Substitutions in an antibody Fv modelled against a Mesorhizobium CBM-cenC domain-containing protein

The binder covered a surface made mostly of loops on a CBM-cenC domain-containing protein from Mesorhizobium sp. The patch was rich in threonine and acidic residues, with a tryptophan on a neighbouring strand. Every structure and binding outcome described here came from computation, and none was measured.

Target sequence, possibly a single domain of the protein: MRAALRTVLFSRGFGPELITNGTFDTDLTGWTDSDTGTGESTWSAGAMRLVGVDASNRARRSQVKTLVSGRTYRITFDYVASSGAASIAVGTAVGSASMVSISGPLGIGFFVASQTSVTITAMTGSGGGDVTFDNITLKEQL

Starting Fv: VH: EVQLVQSGAEVKKPGESLKISCKGSGYTFTDYHIHWVRQAPGQRLEWMGSIYAGDGNTAYNQKFKDRFVFSLDTSVSTAYLQISSLKAEDTAVYYCARARRGAFLYWGQGTTVTVSS VL: DIQMTQSPSSVSASVGDRVTITCSASQGDKDNLNWYQQKPGKAPKLLIYHTSNLQSGVPSRFSGSGSGTDFTLTISSLQPEDFATYYCQYFTEGSSTFGGGTKLEIK

Computed backbone of the complex, before any changes:
Amino acid sequence: MRAALRTVLFSRGFGPELITNGTFDTDLTGWTDSDTGTGESTWSAGAMRLVGVDASNRARRSQVKTLVSGRTYRITFDYVASSGAASIAVGTAVGSASMVSISGPLGIGFFVASQTSVTITAMTGSGGGDVTFDNITLKEQL
Amino acid sequence: EVQLVQSGAEVKKPGESLKISCKGSGYTFTDYHIHWVRQAPGQRLEWMGSIYAGDGNTAYNQKFKDRFVFSLDTSVSTAYLQISSLKAEDTAVYYCARARRGAFLYWGQGTTVTVSS
Amino acid sequence: DIQMTQSPSSVSASVGDRVTITCSASQGDKDNLNWYQQKPGKAPKLLIYHTSNLQSGVPSRFSGSGSGTDFTLTISSLQPEDFATYYCQYFTEGSSTFGGGTKLEIK
Repeated sequence: MRAALRTVLFSRGFGPELITNGTFDTDLTGWTDSDTGTGESTWSAGAMRLVGVDASNRARRSQVKTLVSGRTYRITFDYVASSGAASIAVGTAVGSASMVSISGPLGIGFFVASQTSVTITAMTGSGGGDVTFDNITLKEQL
Repeated sequence: EVQLVQSGAEVKKPGESLKISCKGSGYTFTDYHIHWVRQAPGQRLEWMGSIYAGDGNTAYNQKFKDRFVFSLDTSVSTAYLQISSLKAEDTAVYYCARARRGAFLYWGQGTTVTVSS
Repeated sequence: DIQMTQSPSSVSASVGDRVTITCSASQGDKDNLNWYQQKPGKAPKLLIYHTSNLQSGVPSRFSGSGSGTDFTLTISSLQPEDFATYYCQYFTEGSSTFGGGTKLEIK
């Protein structure tokens, strides 16, 4: 235990992984399909692929997490755009970006949870896009 | 390092049942699927299906929807394959596997099952 | 479901030879095609993922390519330890299909 605690302290800054199935190694389990219009969110070769046309035709996938209000969290992800753009939005409901909105290519952002129920949404932008997300993480900053 | 360790070989008679275990270590078990793959003697690999260790959600190859049941005990990081009403054709090596980027990077050592009268 | 046709079913070759194994899928998406090596009594070992990406620790003599629904595994200079059976796999959400296998025998 002491060696494991020291290892955690040397890798400090972040708590355990909070995203359900963020590696997409098999499928999109845990990510609710909230596509609108002709938007299409699919699993593609170990990644989440989002294809959207415009603001009315968005690909969207989401999950709800129970976080601690007032705590700081980090989201990271891999991002590849064939066209257009997409983002990870963090807010109070599907598509809400009230806490943060993060796009590629760097795939990193921080937010303070404003409430305990927090919705993480991957979605295409209002101008559309064909984007893959992989290795989505959510960790508390310690 | 990621490891999958399976239970030992089984010799059974037709009509019996068995339960194969697959214990995962070196990773957070509940973050990943466990896949089951069958290989009868001299035959190709056959994907049987998968179970998500986080919530128990299953997907079965239609060929294996009957008599084959996937389950978990997450308290010991273990997935199970249960086969009921065993038939001689169930004689095979059964593997568990974990995917990485849509490919089976990690495999258990296999469990040999022999069903004979 | 995806159907996979792998050929040849067996091949005999000498150390140093170039060996090519093919796999045809009923639907083609190169990002879903993987190759495995299996030695007798052992679990399969991932060689190549997504048609052409060499798995870490796999010798560079192994390579993969594909066009449309046709995919190829190539061993550029056969070594004695390459005696094995090789499988392609098409991996989609909620489904996976393996090819029939190619037994490689070294003379």

Numbering is sequential along each chain and follows no antibody scheme. Binder residues are labelled VH or VL, and residues without a chain label belong to the target.

In the starting model, VH His33 and VH His35 lay against Thr26 and hydrogen-bonded to Asp27 and Thr26, respectively. VH Tyr52 covered Thr20 and Asn21, while CDR-H3 met Asp25. From the light chain, VL Phe91 and VL Glu93 reached Trp43, and VL His50 hydrogen-bonded to the backbone of Ala45. Each trial was built on, and compared with, the best design up to that point, called the baseline.

Trial 1. With VL Glu93Met, predicted affinity for the target fell sharply. The CDR-L3 glutamate had rested against Asp27 and Trp43 and hydrogen-bonded to the backbone of Leu28, whereas the variant could not be placed reliably on the target. Methionine has a similar reach but no carboxylate to accept a bond from a backbone amide, which suggested that the polar tip mattered. The starting design remained the baseline.

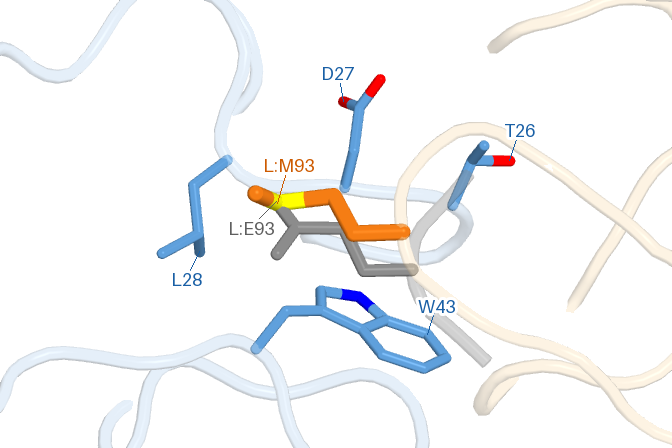
VL Glu93Met beside Thr26, Asp27, Leu28 and Trp43, with the old side chain in gray, the new one in orange and target residues in blue. The close-ups each come from a single predicted structure, whose polar contacts are dashed; only those that persist from model to model count as bonds in the text.

Trial 2. For this binder, VH Gly102Leu was predicted to hinder binding severely. The CDR-H3 glycine had formed a main-chain hydrogen bond with the backbone of Asp25, and with leucine no dependable model of the complex emerged. Glycine allows backbones to approach closely and adopts conformations that other residues disfavor, so leucine may have crowded the target or reshaped the loop. The substitution was dropped.

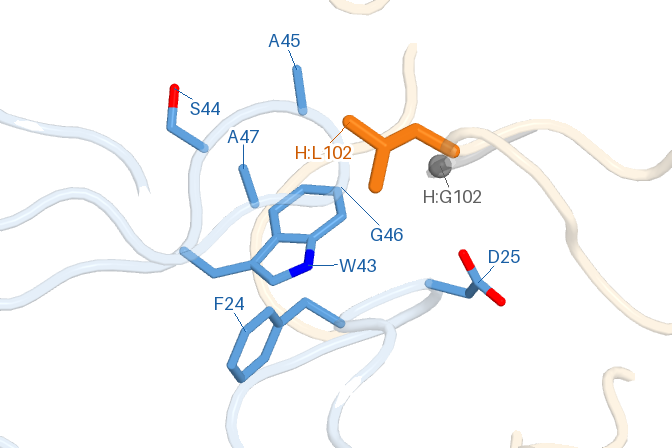
VH Gly102Leu, laid onto the earlier design's pose, near Phe24, Asp25, Trp43 and Ala45.

Trial 3. Incorporating VH Asp31Leu boosted predicted affinity. The aspartate, in CDR-H1, had only grazed Glu17, whereas leucine settled against it. The change probably removed an unfavorable pairing of negative charges and supplied a nonpolar surface for the aliphatic part of the glutamate side chain. This variant became the baseline.

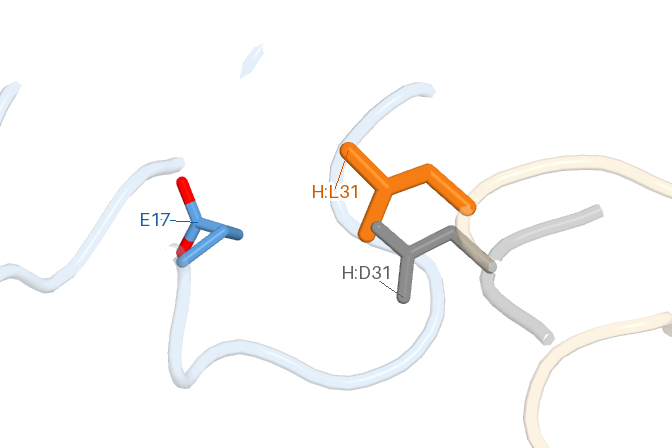
VH Asp31Leu next to Glu17.

Trial 4. When the binder took on VH Asn57His, the result was an improvement in modelled binding. Both the old and the new side chain at this CDR-H2 position lay against Thr29, so the contacts did not explain the gain. The imidazole ring may simply have offered the threonine a broader surface. VH His57 joined VH Leu31 in the baseline.

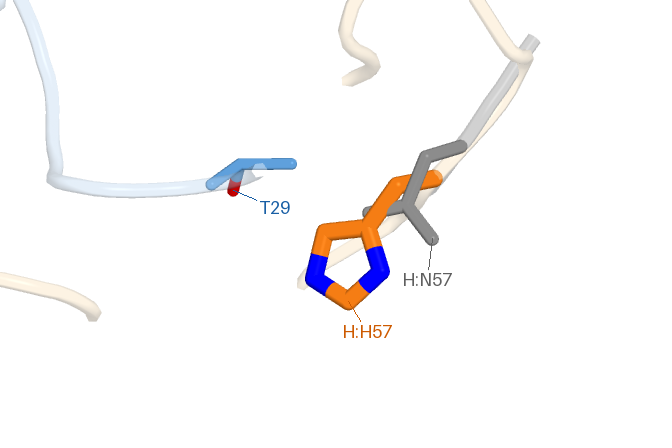
VH Asn57His next to Thr29.

Trial 5. After VH Ala99Met, the binder was expected to bind far more loosely. The CDR-H3 alanine had touched Asp25, and methionine extended that contact to Thr26. Elsewhere, VL Gly94 gained a main-chain hydrogen bond with Thr26, but VH Tyr52 lost contact with Thr20 and VL His50 lost its bond to the Ala45 backbone. Changes across both chains suggested that, among these neighbours, the longer side chain shifted the way the Fv sat on the target. The baseline was retained.

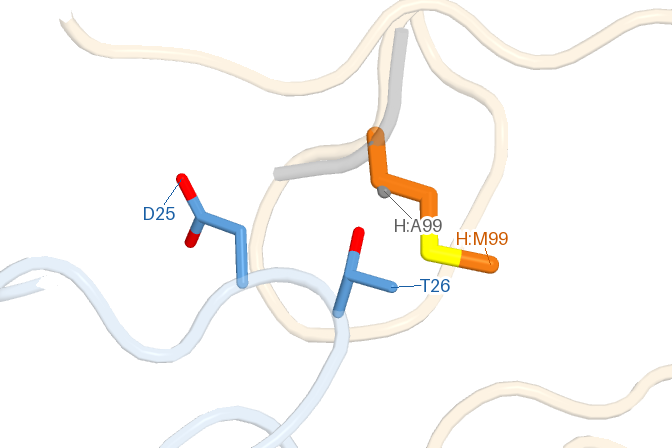
VH Ala99Met with Asp25 and Thr26.

Trial 6. With VH Leu31Ile, computed affinity decreased. Isoleucine lay against Glu17 as leucine had, but the nearby VH His33 no longer hydrogen-bonded to Asp27. The side chains are isomers, so shape was a likelier cause than hydrophobicity: isoleucine branches closer to the backbone and may have nudged CDR-H1. Leucine was kept.

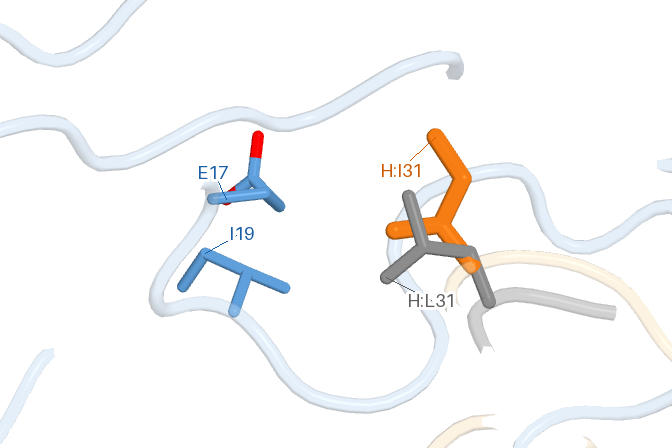
VH Leu31Ile with Glu17 and Ile19.

Trial 7. For this binder, the combination of VH Ser50Ala, VH Tyr52Leu and VL Asn32Pro greatly hindered predicted binding. VH Tyr52 had covered Thr20 and Asn21 and hydrogen-bonded to the Asn21 backbone. The other positions had been marginal, with VH Ser50 brushing Thr26 and VL Asn32 brushing Trp43 and Ala45. The variant had no reliable placement. Loss of the tyrosine ring and hydroxyl was a plausible cause, but proline could also have distorted CDR-L1, and the effects could not be separated. None was carried forward.

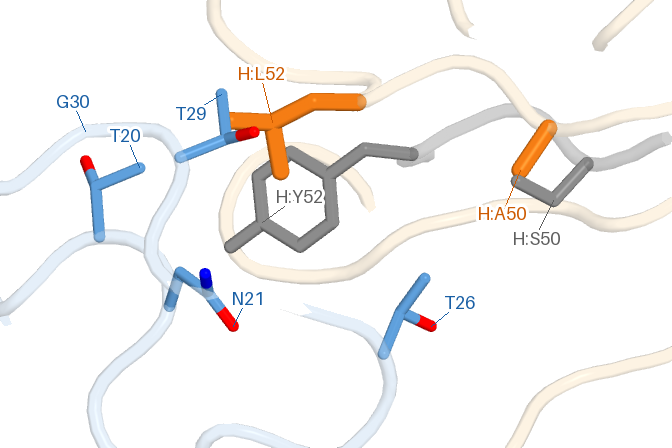
VH Tyr52Leu and VH Ser50Ala near Thr20, Asn21, Thr26 and Thr29.

Trial 8. Incorporating VH Gly102Tyr reduced predicted affinity by a wide margin. As with leucine, a design whose glycine had bonded to the Asp25 backbone gave way to one whose position on the target was uncertain. That aliphatic and aromatic replacements behaved alike pointed to a lack of room or a need for glycine's flexibility, although no small side chain was tested. Glycine stayed.

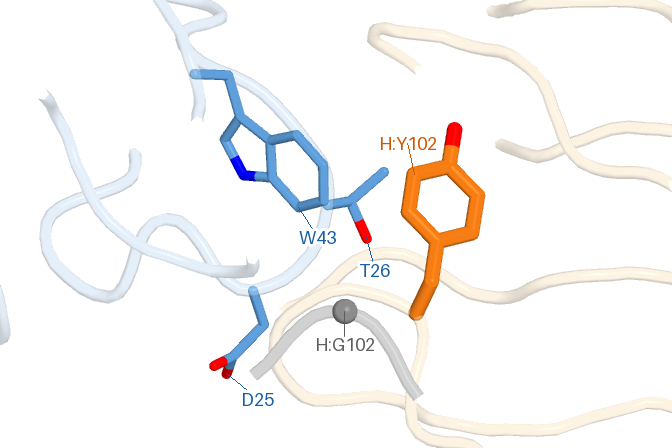
VH Gly102Tyr, laid onto the earlier design's pose, near Asp25, Thr26 and Trp43.

Trial 9. When the binder took on VH Tyr32His, VH His35Tyr and VL Glu93Asp, the result was a large loss of computed binding. In the baseline, VH Tyr32 lay against Thr23, VH His35 touched and hydrogen-bonded to Thr26, and VL Glu93 reached the Leu28 backbone. No trustworthy arrangement was found for the variant. Aspartate kept the charge but may have been too short to make the bond, and tyrosine may have been too large beside Thr26. No single substitution could be blamed, and all were discarded.

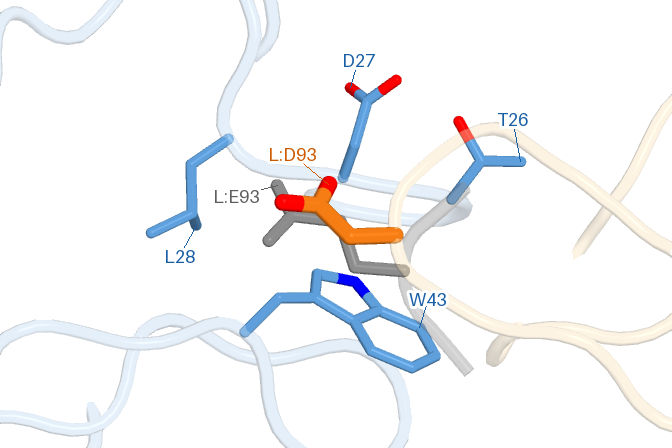
VL Glu93Asp with Thr26, Asp27, Leu28 and Trp43.

Trial 10. After VH Ala99Arg, VH Arg100Lys and VL His50Leu, the binder was predicted to bind much more weakly. VH Ala99 had touched Asp25, VH Arg100 had formed a salt bridge with it, and VL His50 had both contacted Ala45 and bonded to its backbone. The variant could not be positioned with any certainty. Adding positive charge near an aspartate was evidently not enough in this combination. Possible reasons included the bulk of VH Arg99, the different geometry of lysine and the loss of the polar histidine. The baseline was unchanged.

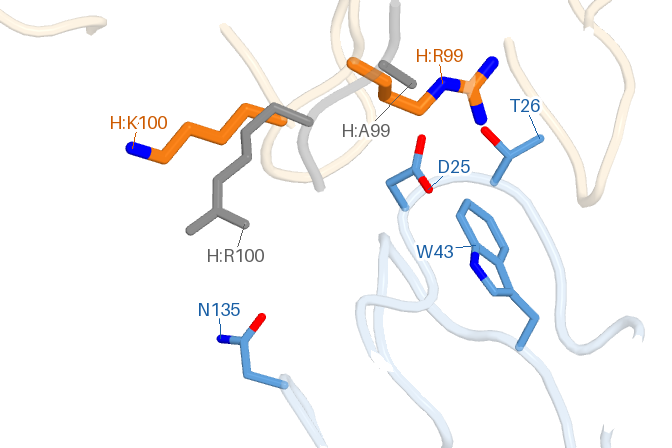
VH Ala99Arg and VH Arg100Lys with Asp25, Thr26, Trp43 and Asn135.

Trial 11. With VH His33Phe, VL Thr92Pro and VL Glu93Ile, modelled affinity dropped steeply. The substitutions removed the side chains that had hydrogen-bonded to Asp27 (VH His33) and the Leu28 backbone (VL Glu93), and put proline where VL Thr92 had skimmed Trp43. No convincing complex resulted. The outcome was consistent with a need for polar partners along this target loop, although proline may also have bent CDR-L3. The set was rejected.

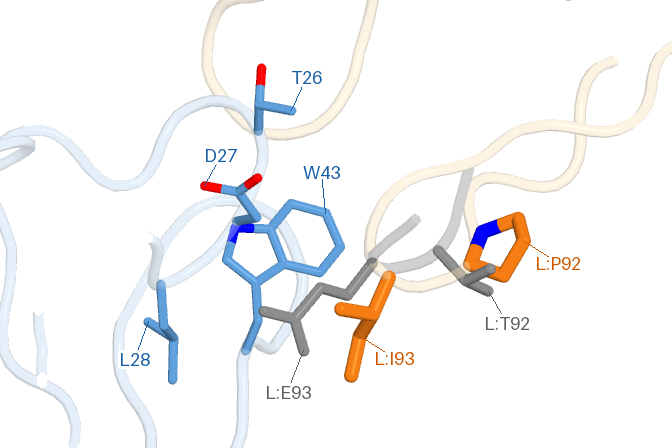
VL Glu93Ile and VL Thr92Pro, laid onto the earlier design's pose, near Thr26, Asp27, Leu28 and Trp43.

Trial 12. For this binder, VH Tyr32Phe, VH Ser50Asn and VH Tyr52Arg together were expected to hinder binding markedly. VH Phe32 preserved the contact with Thr23, and VH Asn50 stayed at the fringe of Thr26. VH Arg52, however, left Thr20 and Asn21 for Thr29, lying against it and hydrogen-bonding to its side chain and backbone. VL Phe91 exchanged Thr26 for Ala45, VL Gly94 gained a main-chain bond with Thr26, and VL His50 lost its bond to Ala45. The new hydrogen bonds apparently did not make up for the contacts given up, though the substitutions were not tested singly. The baseline stood.

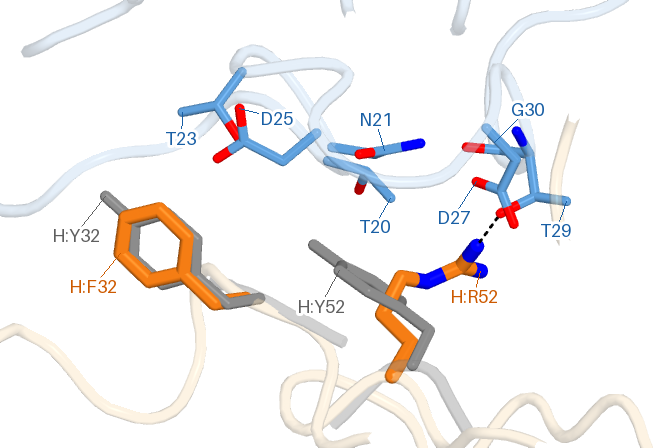
VH Tyr52Arg and VH Tyr32Phe with Thr20, Asn21, Thr23 and Thr29.

Trial 13. Incorporating VH Ala99Met, VL Asp31Asn and VL Phe91Lys raised predicted affinity. In CDR-L3, VL Lys91 kept the phenylalanine's contacts with Thr26 and Trp43 and added a hydrogen bond to the Thr26 backbone, as suits a long aliphatic chain ending in an amine. In CDR-L1, VL Asn31 lay against Ala45 as aspartate had, but without bringing negative charge to an acidic patch. VH Met99 again spanned Asp25 and Thr26, and VL His50 again lost its bond to Ala45, but this time VH Tyr52 stayed on Thr20. Because methionine alone had been strongly unfavorable in trial 5, one or both VL substitutions presumably accommodated or outweighed it. All three entered the baseline.

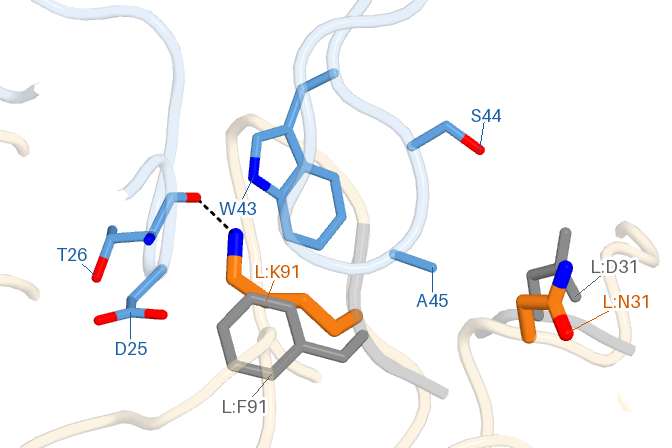
VL Phe91Lys and VL Asp31Asn with Asp25, Thr26, Trp43 and Ala45.

Trial 14. When the binder took on VL Asn32Leu, the result was essentially no change in computed binding. Asparagine had made only glancing contact with Trp43 and Ala45, whereas leucine rested firmly on Trp43. At the same time, the salt bridge between VH Arg100 and Asp25 disappeared, so the gain and loss may have cancelled. The substitution was not adopted.

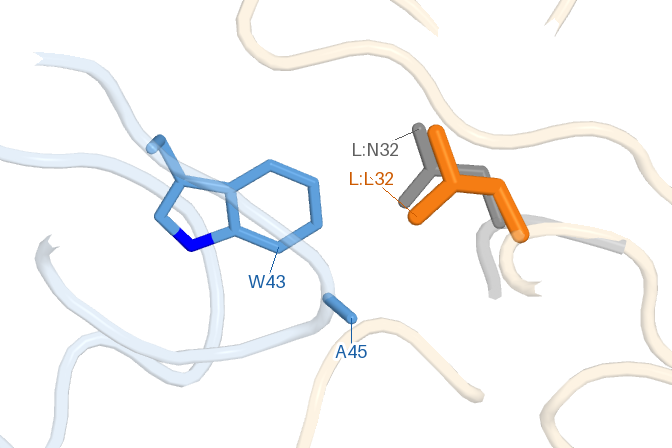
VL Asn32Leu with Trp43 and Ala45.

Trial 15. After VH Tyr52Asn, VH His57Thr and VL Asp29Gln, the binder was expected to bind far less tightly. VH Asn52 hydrogen-bonded to Thr29 but gave up the tyrosine's hold on Thr20 and Asn21, and VH Thr57 lost the histidine's contact with Thr29. Neither residue at VL position 29 touched the target consistently. The smaller CDR-H2 side chains probably left this part of the surface poorly covered, although their separate shares were unknown. The baseline was kept.

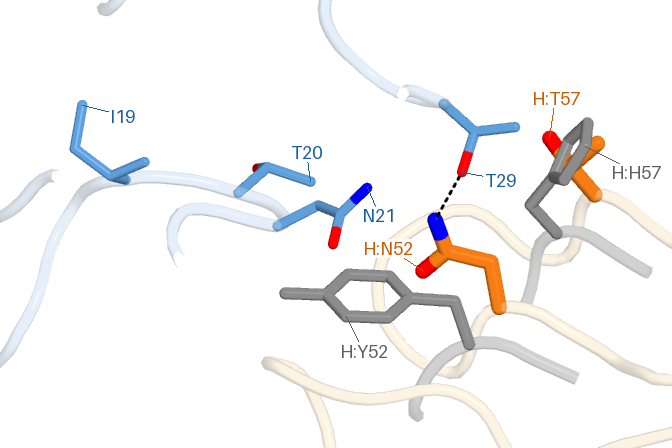
VH Tyr52Asn and VH His57Thr with Ile19, Thr20, Asn21 and Thr29.

The best design overall was that of trial 13, which carried VH Asp31Leu, VH Asn57His, VH Ala99Met, VL Asp31Asn and VL Phe91Lys. Its interface was modelled with confidence, and its predicted binding was far better than that of the starting Fv.

Final Fv: VH: EVQLVQSGAEVKKPGESLKISCKGSGYTFTLYHIHWVRQAPGQRLEWMGSIYAGDGHTAYNQKFKDRFVFSLDTSVSTAYLQISSLKAEDTAVYYCARMRRGAFLYWGQGTTVTVSS VL: DIQMTQSPSSVSASVGDRVTITCSASQGDKNNLNWYQQKPGKAPKLLIYHTSNLQSGVPSRFSGSGSGTDFTLTISSLQPEDFATYYCQYKTEGSSTFGGGTKLEIK

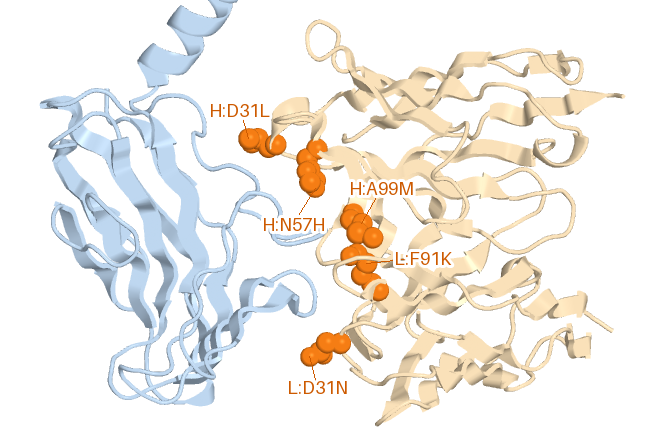
The whole final complex, with the target in pale blue, the binder in pale orange and the side chains that differ from the start as orange spheres.

Taken together, the predictions favored a binder that met the loop from Asp25 to Leu28 with well-placed polar groups, several of them bonding to its backbone. Asp25 was held by the VH Arg100 salt bridge and the main chain of VH Arg101 and VH Gly102. Thr26 and Asp27 were met by VH His35 and VH His33, and the Leu28 backbone by the long acidic side chain of VL Glu93. VL Lys91 combined a bond to Thr26 with contact on Trp43, but its benefit was seen only together with VH Met99 and VL Asn31. Around this core, the models preferred tyrosine at VH 52 over Thr20 and Asn21, histidine at VH 57 against Thr29, and leucine at VH 31 beside Glu17.

The predictions disfavored bulky residues at VH 102, methionine at VL 93, aspartate or isoleucine in place of leucine at VH 31, and methionine at VH 99 without the accompanying VL changes. Every variant that replaced VH Tyr52, VH His33 or VH His35 also fared much worse, though always in combination with other substitutions. On this surface, an added contact was most promising when the existing hold on Thr20, Asn21 and the central loop survived.